An antibody against a deaminase domain, two replacements at a time

Start with one asparagine on the target, sitting where a strand begins, with several antibody side chains gathered around it. The target is a CMP/dCMP-type deaminase domain-containing protein from Candidatus Collierbacteria, and our binder is an antibody Fv, numbered sequentially along each chain. The structures and binding effects we discuss all come from calculation, not experiment.

Here is the target: MPILLELADRLREARVFSYAPVTDYHVGASILAVSGRICDGANIEIVTLSETGHAEEMAAKSLVMAGEIQLSGRRFIKAVAVCSEGKTAPCGRCRQILEEFCDNCLVIKVDLEENILRISSLERLLPDAFGPSTLGID

And here is the starting antibody: VH: QVQLVQSGSELKKPGASVKVSCKASGYTFTLYFIHWVRQAPGQGLEWMGWIRVEKGKPTYADDFKGRFVFSLDTSVSTAYLQISSLKAEDTAVYYCARRESPPQNLQYWGQGTLVTVSS VL: DIVMTQSPLSLPVTPGEPASISCKSSQSLREEDTIIYYLAWYLQKPGQSPQLLIYWASYRASGVPDRFSGSGSGTDFTLKISRVEAEDVGVYYCKQSLKGYAFGQGTKLEIK

In silico complex, binder last:
Amino acid sequence: MPILLELADRLREARVFSYAPVTDYHVGASILAVSGRICDGANIEIVTLSETGHAEEMAAKSLVMAGEIQLSGRRFIKAVAVCSEGKTAPCGRCRQILEEFCDNCLVIKVDLEENILRISSLERLLPDAFGPSTLGID
Amino acid sequence: QVQLVQSGSELKKPGASVKVSCKASGYTFTLYFIHWVRQAPGQGLEWMGWIRVEKGKPTYADDFKGRFVFSLDTSVSTAYLQISSLKAEDTAVYYCARRESPPQNLQYWGQGTLVTVSS
Amino acid sequence: DIVMTQSPLSLPVTPGEPASISCKSSQSLREEDTIIYYLAWYLQKPGQSPQLLIYWASYRASGVPDRFSGSGSGTDFTLKISRVEAEDVGVYYCKQSLKGYAFGQGTKLEIK
């Protein structure tokens, strides 16, 4: 549990660096790698949507640049945490990142409007075997 | 160290107003919610509501919509509870608390402020 | 508006013996397709501010002795103290955080 609480703190701090002048929609993200390394991200809104940088993508790219693929392999993501206004589903690009780099990981969403944290699991290969103990939650 | 330091006890007459302060330190004040909790003498804890500091947006529990107002002064990292038209039933200890970064619980509490309303 | 109901409201205990406190919510404290039960336990010792003991139904807060444990699911939750010590005296509250917050009535634990 302490690591999930750390992710939640980090994503709030990361969100402060978000750049969203048009929508005022600010997202922070933190990704825990299987090695224990954590990298953060924030969205960068660009006028054209195709050029907008997503918080989860920034965190994942930072882990790649830190050498995480060489250390842990392609499936290096253990948990992804994101905070935003309201209940939000990841966009298609963010789901592609999870499918590429995550095998069985936790998805943590912090809803800043309702003041609530939600935890779900992403099951790819062995759904009934995945649970809190995989990340040391229990 | 996260600390919440509240203003001192108050003795008021019915019909007056009171403003309780809660000064926060040891963290970035705007990133967290501040909650207010009431405890009447010999009674249990009652959640009064919260204020989202970043937006200055209060949310009140149903029983506290009216005479109770949450406000902020972010320049001095301070939250306020104002109670107008005080009644004897408002006699209680009033706590401020910061929501812990998940798990959405009140980890850090002020020392409490006793407000006594008597004629 | 989720109502939290505790039992018992008064709990005299002999030191060294176990104690158990029940908390029931008027609706489930877990959302569909999630794994969190939004239930916490607090202790208010005499003359002190409340302190968090248990969060998410079963996880001990930092610094809480392992004689405290929480369990339950859905609408039914239990706090257990395996061996009561003198320092455990006070009032225990459950609290939900799914829809706003609401506390139970409190359970006063006393040494016989």

That asparagine is N115. The heavy chain meets it and the helix carrying target L5, D9 and R12, while the light chain follows the strand onward to I119. Each round is compared with the best design so far, which we call the template.

We begin with light-chain Y59K and Y101L, which leave the predicted hold on the target about as it was. In CDR-L2, lysine rests against target M1 as tyrosine did, so a ring seems unnecessary there. In CDR-L3, leucine gives up only a glancing touch on N115. The template stays.

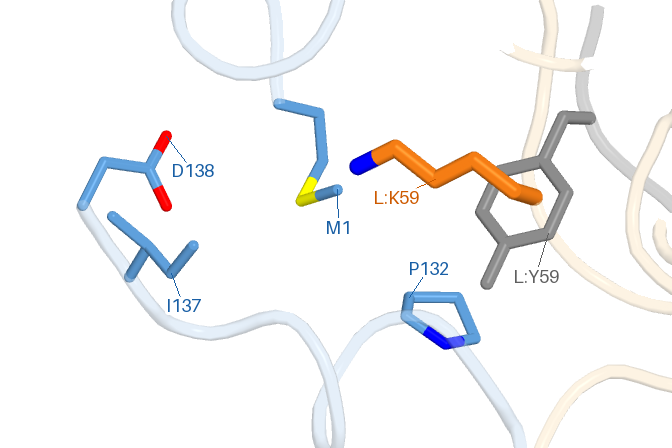
Light-chain Y59K near target M1, with the old side chain gray, the new one orange and target residues blue, as in every close-up. In every panel, a dashed line is a polar contact in that particular model; the description keeps to bonds found in a majority of the models.

The variant with heavy-chain E54D and light-chain D33H is predicted to be a weaker binder than the template. In CDR-H2, the shorter aspartate keeps the salt bridge to target R15. In CDR-L1, histidine brushes I119 and S120 like its predecessor, plus R124. Losing an acid near that arginine may hurt, but the contacts offer no clear explanation.

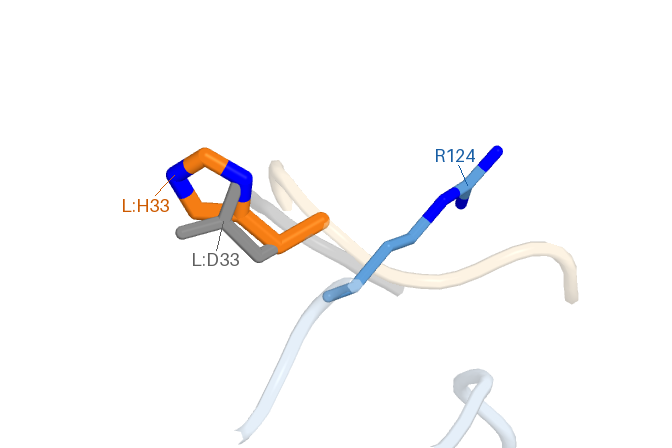
Light-chain D33H beside target R124.

With heavy-chain W50D and light-chain Y59K, predicted affinity diminishes. The broad tryptophan in CDR-H2 lies against target N115, whereas aspartate hardly reaches it. Lysine again keeps contact with M1, and since it was tolerated earlier, the missing ring is the likelier cause.

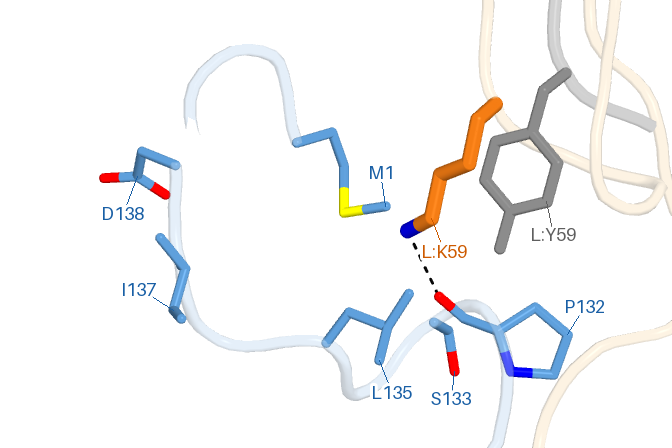
Light-chain Y59K with target M1, P132 and I137 among its neighbors.

Heavy-chain L31W and light-chain Y101L leave the modelled grip essentially unchanged. In CDR-H1, leucine touches target E13, while tryptophan spreads across R12, E13 and V16 and hydrogen-bonds to R12 through its backbone. Light-chain L101 again makes no lasting contact. Covering more target does not automatically help, and we keep the template.

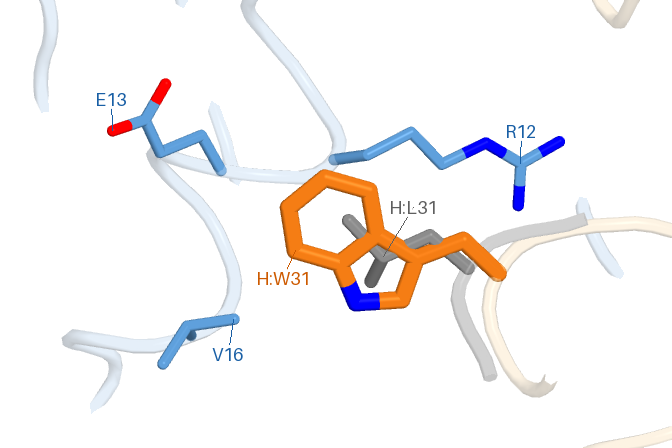
Heavy-chain L31W with target R12, E13 and V16.

The heavy-chain Y32P and S101R variant is computed to bind far more weakly. Proline loses tyrosine's faint contact with target D9 and R12 and may distort CDR-H1. In CDR-H3, arginine trades serine's hydrogen bond to D9 for a salt bridge and leans on L5. That sounds attractive, but its bulk may crowd the helix, and we cannot separate the two effects.

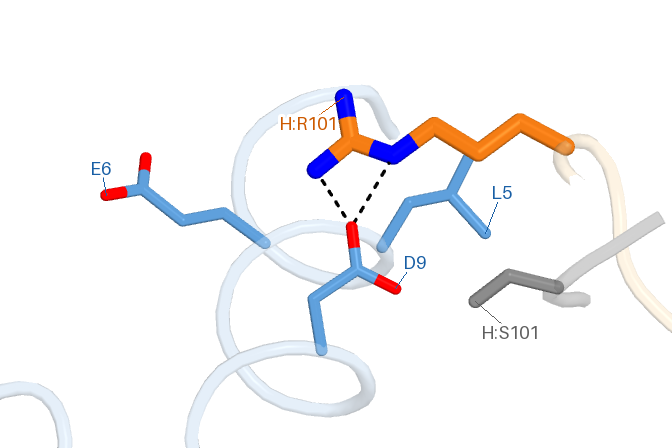
Heavy-chain S101R near target L5, E6 and D9, with the old binder laid onto the new pose.

For heavy-chain R52E with light-chain T34L, predicted affinity falls sharply. No reliable bound arrangement emerges, so we can only reason from the old contacts. The CDR-H2 arginine pairs with target E85 and lies against L112, and a glutamate there would plausibly repel E85. Leucine, larger than the threonine skimming R118 to S120, could also obstruct the strand.

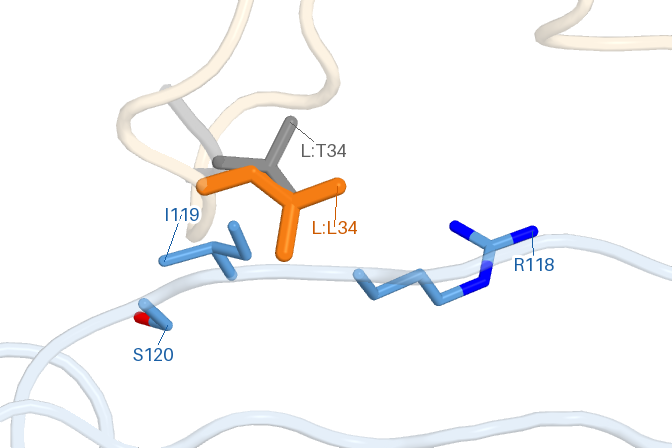
Light-chain T34L with target R118, I119 and S120.

Heavy-chain Y32W and light-chain L98F loosen the predicted hold. Both turn a passing touch into real packing, tryptophan on target D9 and R12, and phenylalanine, in CDR-L3, on I116. Those contacts do not explain the loss, though larger rings might strain the loops.

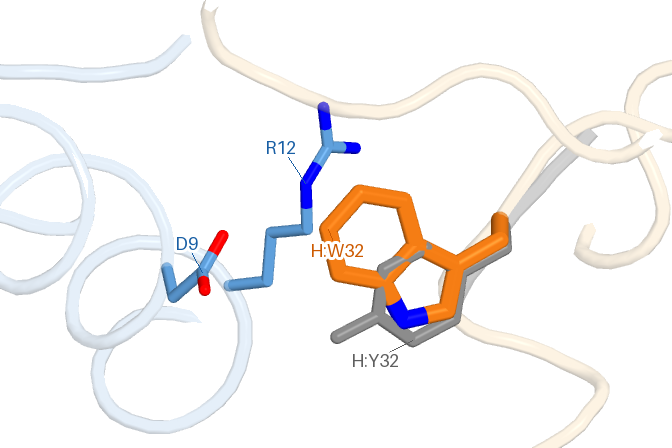
Heavy-chain Y32W with target D9 and R12.

The variant carrying heavy-chain Q104I and light-chain Y38M is expected to be a far weaker binder, and its position on the target becomes uncertain. In the template, both the CDR-H3 glutamine and the CDR-L1 tyrosine lie against target I116 and L117 and hydrogen-bond to the L117 backbone, and glutamine also bonds to the N115 backbone. Greasy side chains cannot stand in for those polar tips, which probably explains the loss.

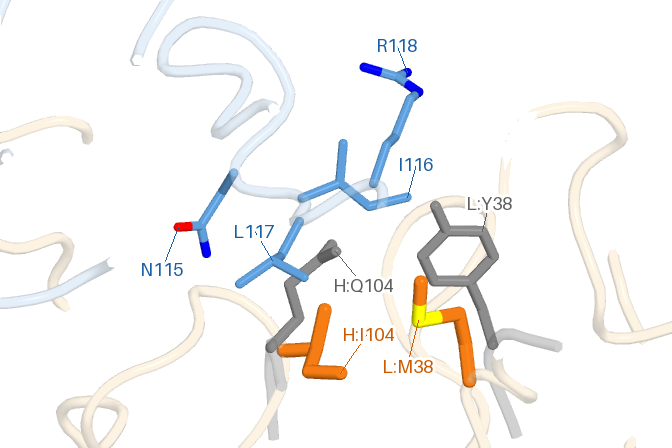
Heavy-chain Q104I and light-chain Y38M along target N115 to R118.

With heavy-chain R99N and light-chain K99R, predicted affinity improves. The CDR-H3 arginine hydrogen-bonds to target N115 but sits close to another positive charge, R12. Asparagine only grazes both, and heavy-chain P103 now settles onto N115 and I116. Neither residue at light-chain position 99 makes steady contact, so relief of repulsion is a reasonable, unproven reading. This pair enters the template.

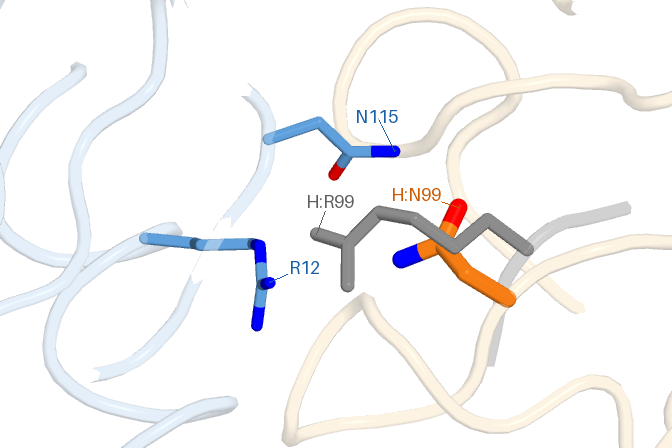
Heavy-chain R99N with target R12 and N115.

Heavy-chain P102S and light-chain T34S tighten the modelled hold. In CDR-H3, serine gives up most of proline's packing on target L5 and L117, but neighboring S101 gains a hydrogen bond to the L5 backbone, perhaps because the loop can relax. Light-chain S34 keeps threonine's contact with R118 and adds a hydrogen bond to the I119 backbone. Either could be responsible, and we carry both forward.

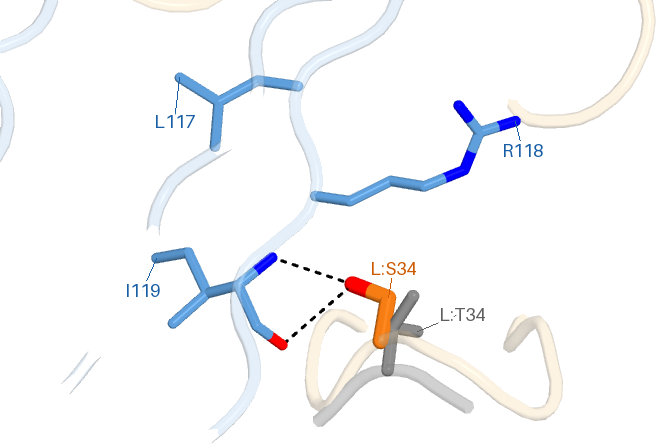
Light-chain T34S with target L117, R118 and I119.

The light-chain S34A and Y38E variant is predicted to bind more weakly than this new template. Alanine has no hydroxyl for the target I119 backbone, although its own backbone bonds to R124. Glutamate loses tyrosine's packing on I116 and L117 and the bond to the L117 backbone. Both remove a hydrogen-bond donor from the strand, so either may contribute.

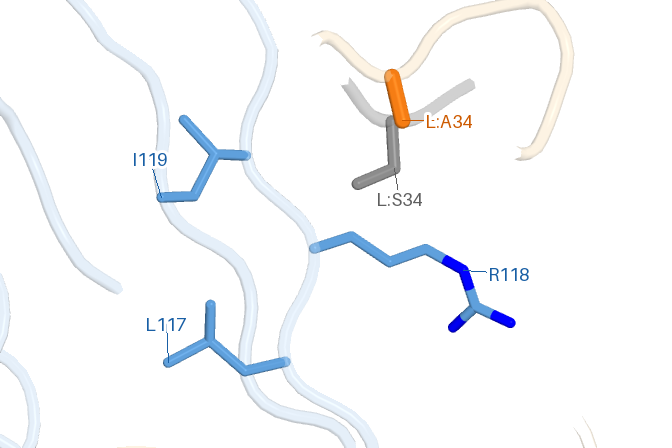
Light-chain S34A with target L117, R118 and I119.

For heavy-chain Y32L with light-chain Y38Q, predicted affinity is roughly retained. Leucine stays against target R12 but loses the hydrogen bond tyrosine now makes to D9. Glutamine keeps both the packing on I116 and the bond to the L117 backbone. Unlike methionine or glutamate, it can donate a hydrogen bond, which suggests that this matters more than the ring. The template stands.

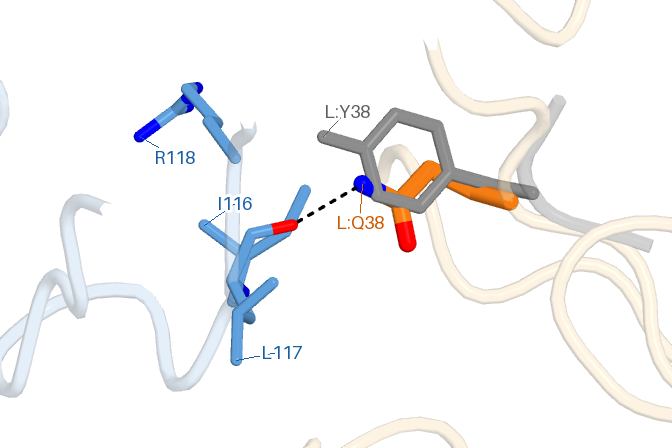
Light-chain Y38Q with target I116, L117 and R118.

Heavy-chain F33H and K55R leave the computed hold much the same. In CDR-H1, histidine preserves phenylalanine's packing on target N115 and adds a bond to the L112 backbone. In CDR-H2, arginine forms salt bridges with D24 and E85, which lysine scarcely reaches, but it also approaches R15. That repulsion may cancel the gains, and neither replacement is kept.

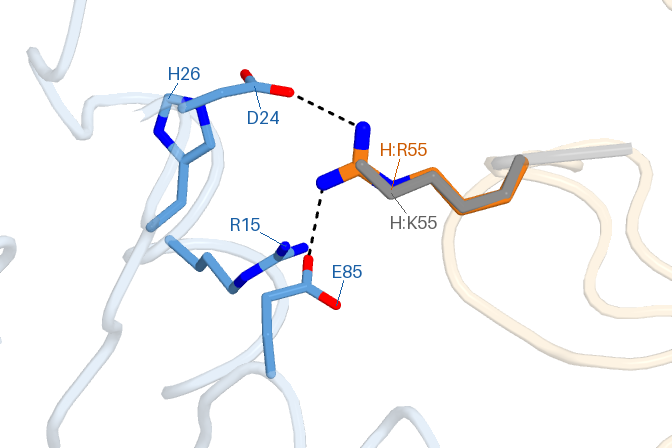
Heavy-chain K55R with target R15, D24, H26 and E85.

The heavy-chain N99R and S102P variant is predicted to be a much weaker binder. Both starting residues return: arginine regains target N115 along with its closeness to R12, and proline rests on L5. Meanwhile heavy-chain Q104 loses its bond to the L117 backbone. Since the light chain is untouched, the two earlier CDR-H3 replacements appear to matter, at least as a pair.

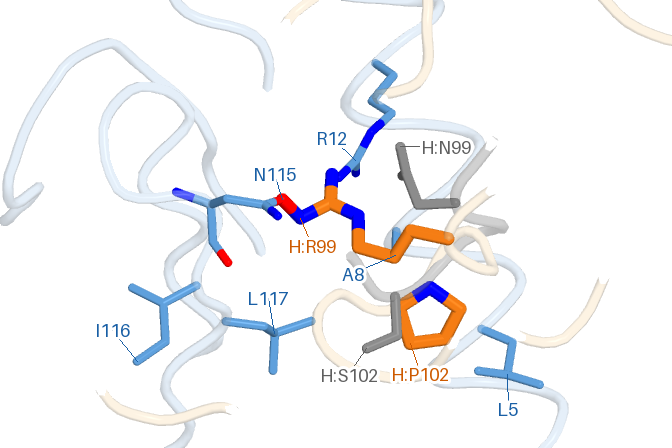
Heavy-chain S102P and N99R among target L5, A8, R12 and N115 to L117.

With heavy-chain Y32L and light-chain D33E, predicted affinity holds about level. Leucine again keeps target R12 and gives up D9. In this template the light-chain aspartate forms salt bridges with K87 and R118, and glutamate preserves both, adding some packing on K87. Charge seems to count more than length, and the template stays.

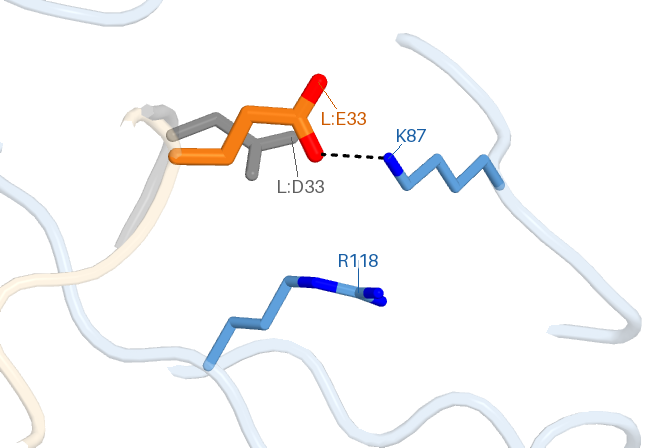
Light-chain D33E with target K87 and R118.

Our best design, then, carries heavy-chain R99N and P102S with light-chain T34S and K99R. It has a confidently modelled interface and is predicted to bind better than the starting antibody.

Its sequence is: VH: QVQLVQSGSELKKPGASVKVSCKASGYTFTLYFIHWVRQAPGQGLEWMGWIRVEKGKPTYADDFKGRFVFSLDTSVSTAYLQISSLKAEDTAVYYCARNESSPQNLQYWGQGTLVTVSS VL: DIVMTQSPLSLPVTPGEPASISCKSSQSLREEDSIIYYLAWYLQKPGQSPQLLIYWASYRASGVPDRFSGSGSGTDFTLKISRVEAEDVGVYYCKQSLRGYAFGQGTKLEIK

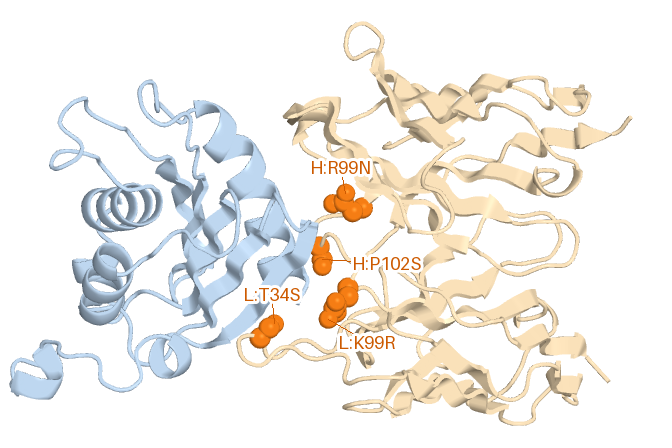
The whole final complex, with the target pale blue, the binder pale orange and the side chains that differ from the start as orange spheres.

So what does this target want? Remembering that replacements came in pairs, the predictions favor hydrogen-bond donors along the backbone of target L117 and I119: glutamine at heavy-chain 104, tyrosine or glutamine at light-chain 38, and serine at light-chain 34. They favor rings against N115, from heavy-chain W50 and F33 or H33, while light-chain I35, I36 and W56 cover the hydrophobic surface around L117 and I119. Charges are best matched, with heavy-chain R52 facing E85, heavy-chain E54 facing R15, and acids at light-chain 31 and 33 facing R118 and K87.

Beside the target helix, the predictions prefer small, neutral, polar CDR-H3 residues, namely heavy-chain N99, S101 and S102. They argue against arginine next to target R12, against removing donors from the strand, and against adding bulk merely to touch more of the target.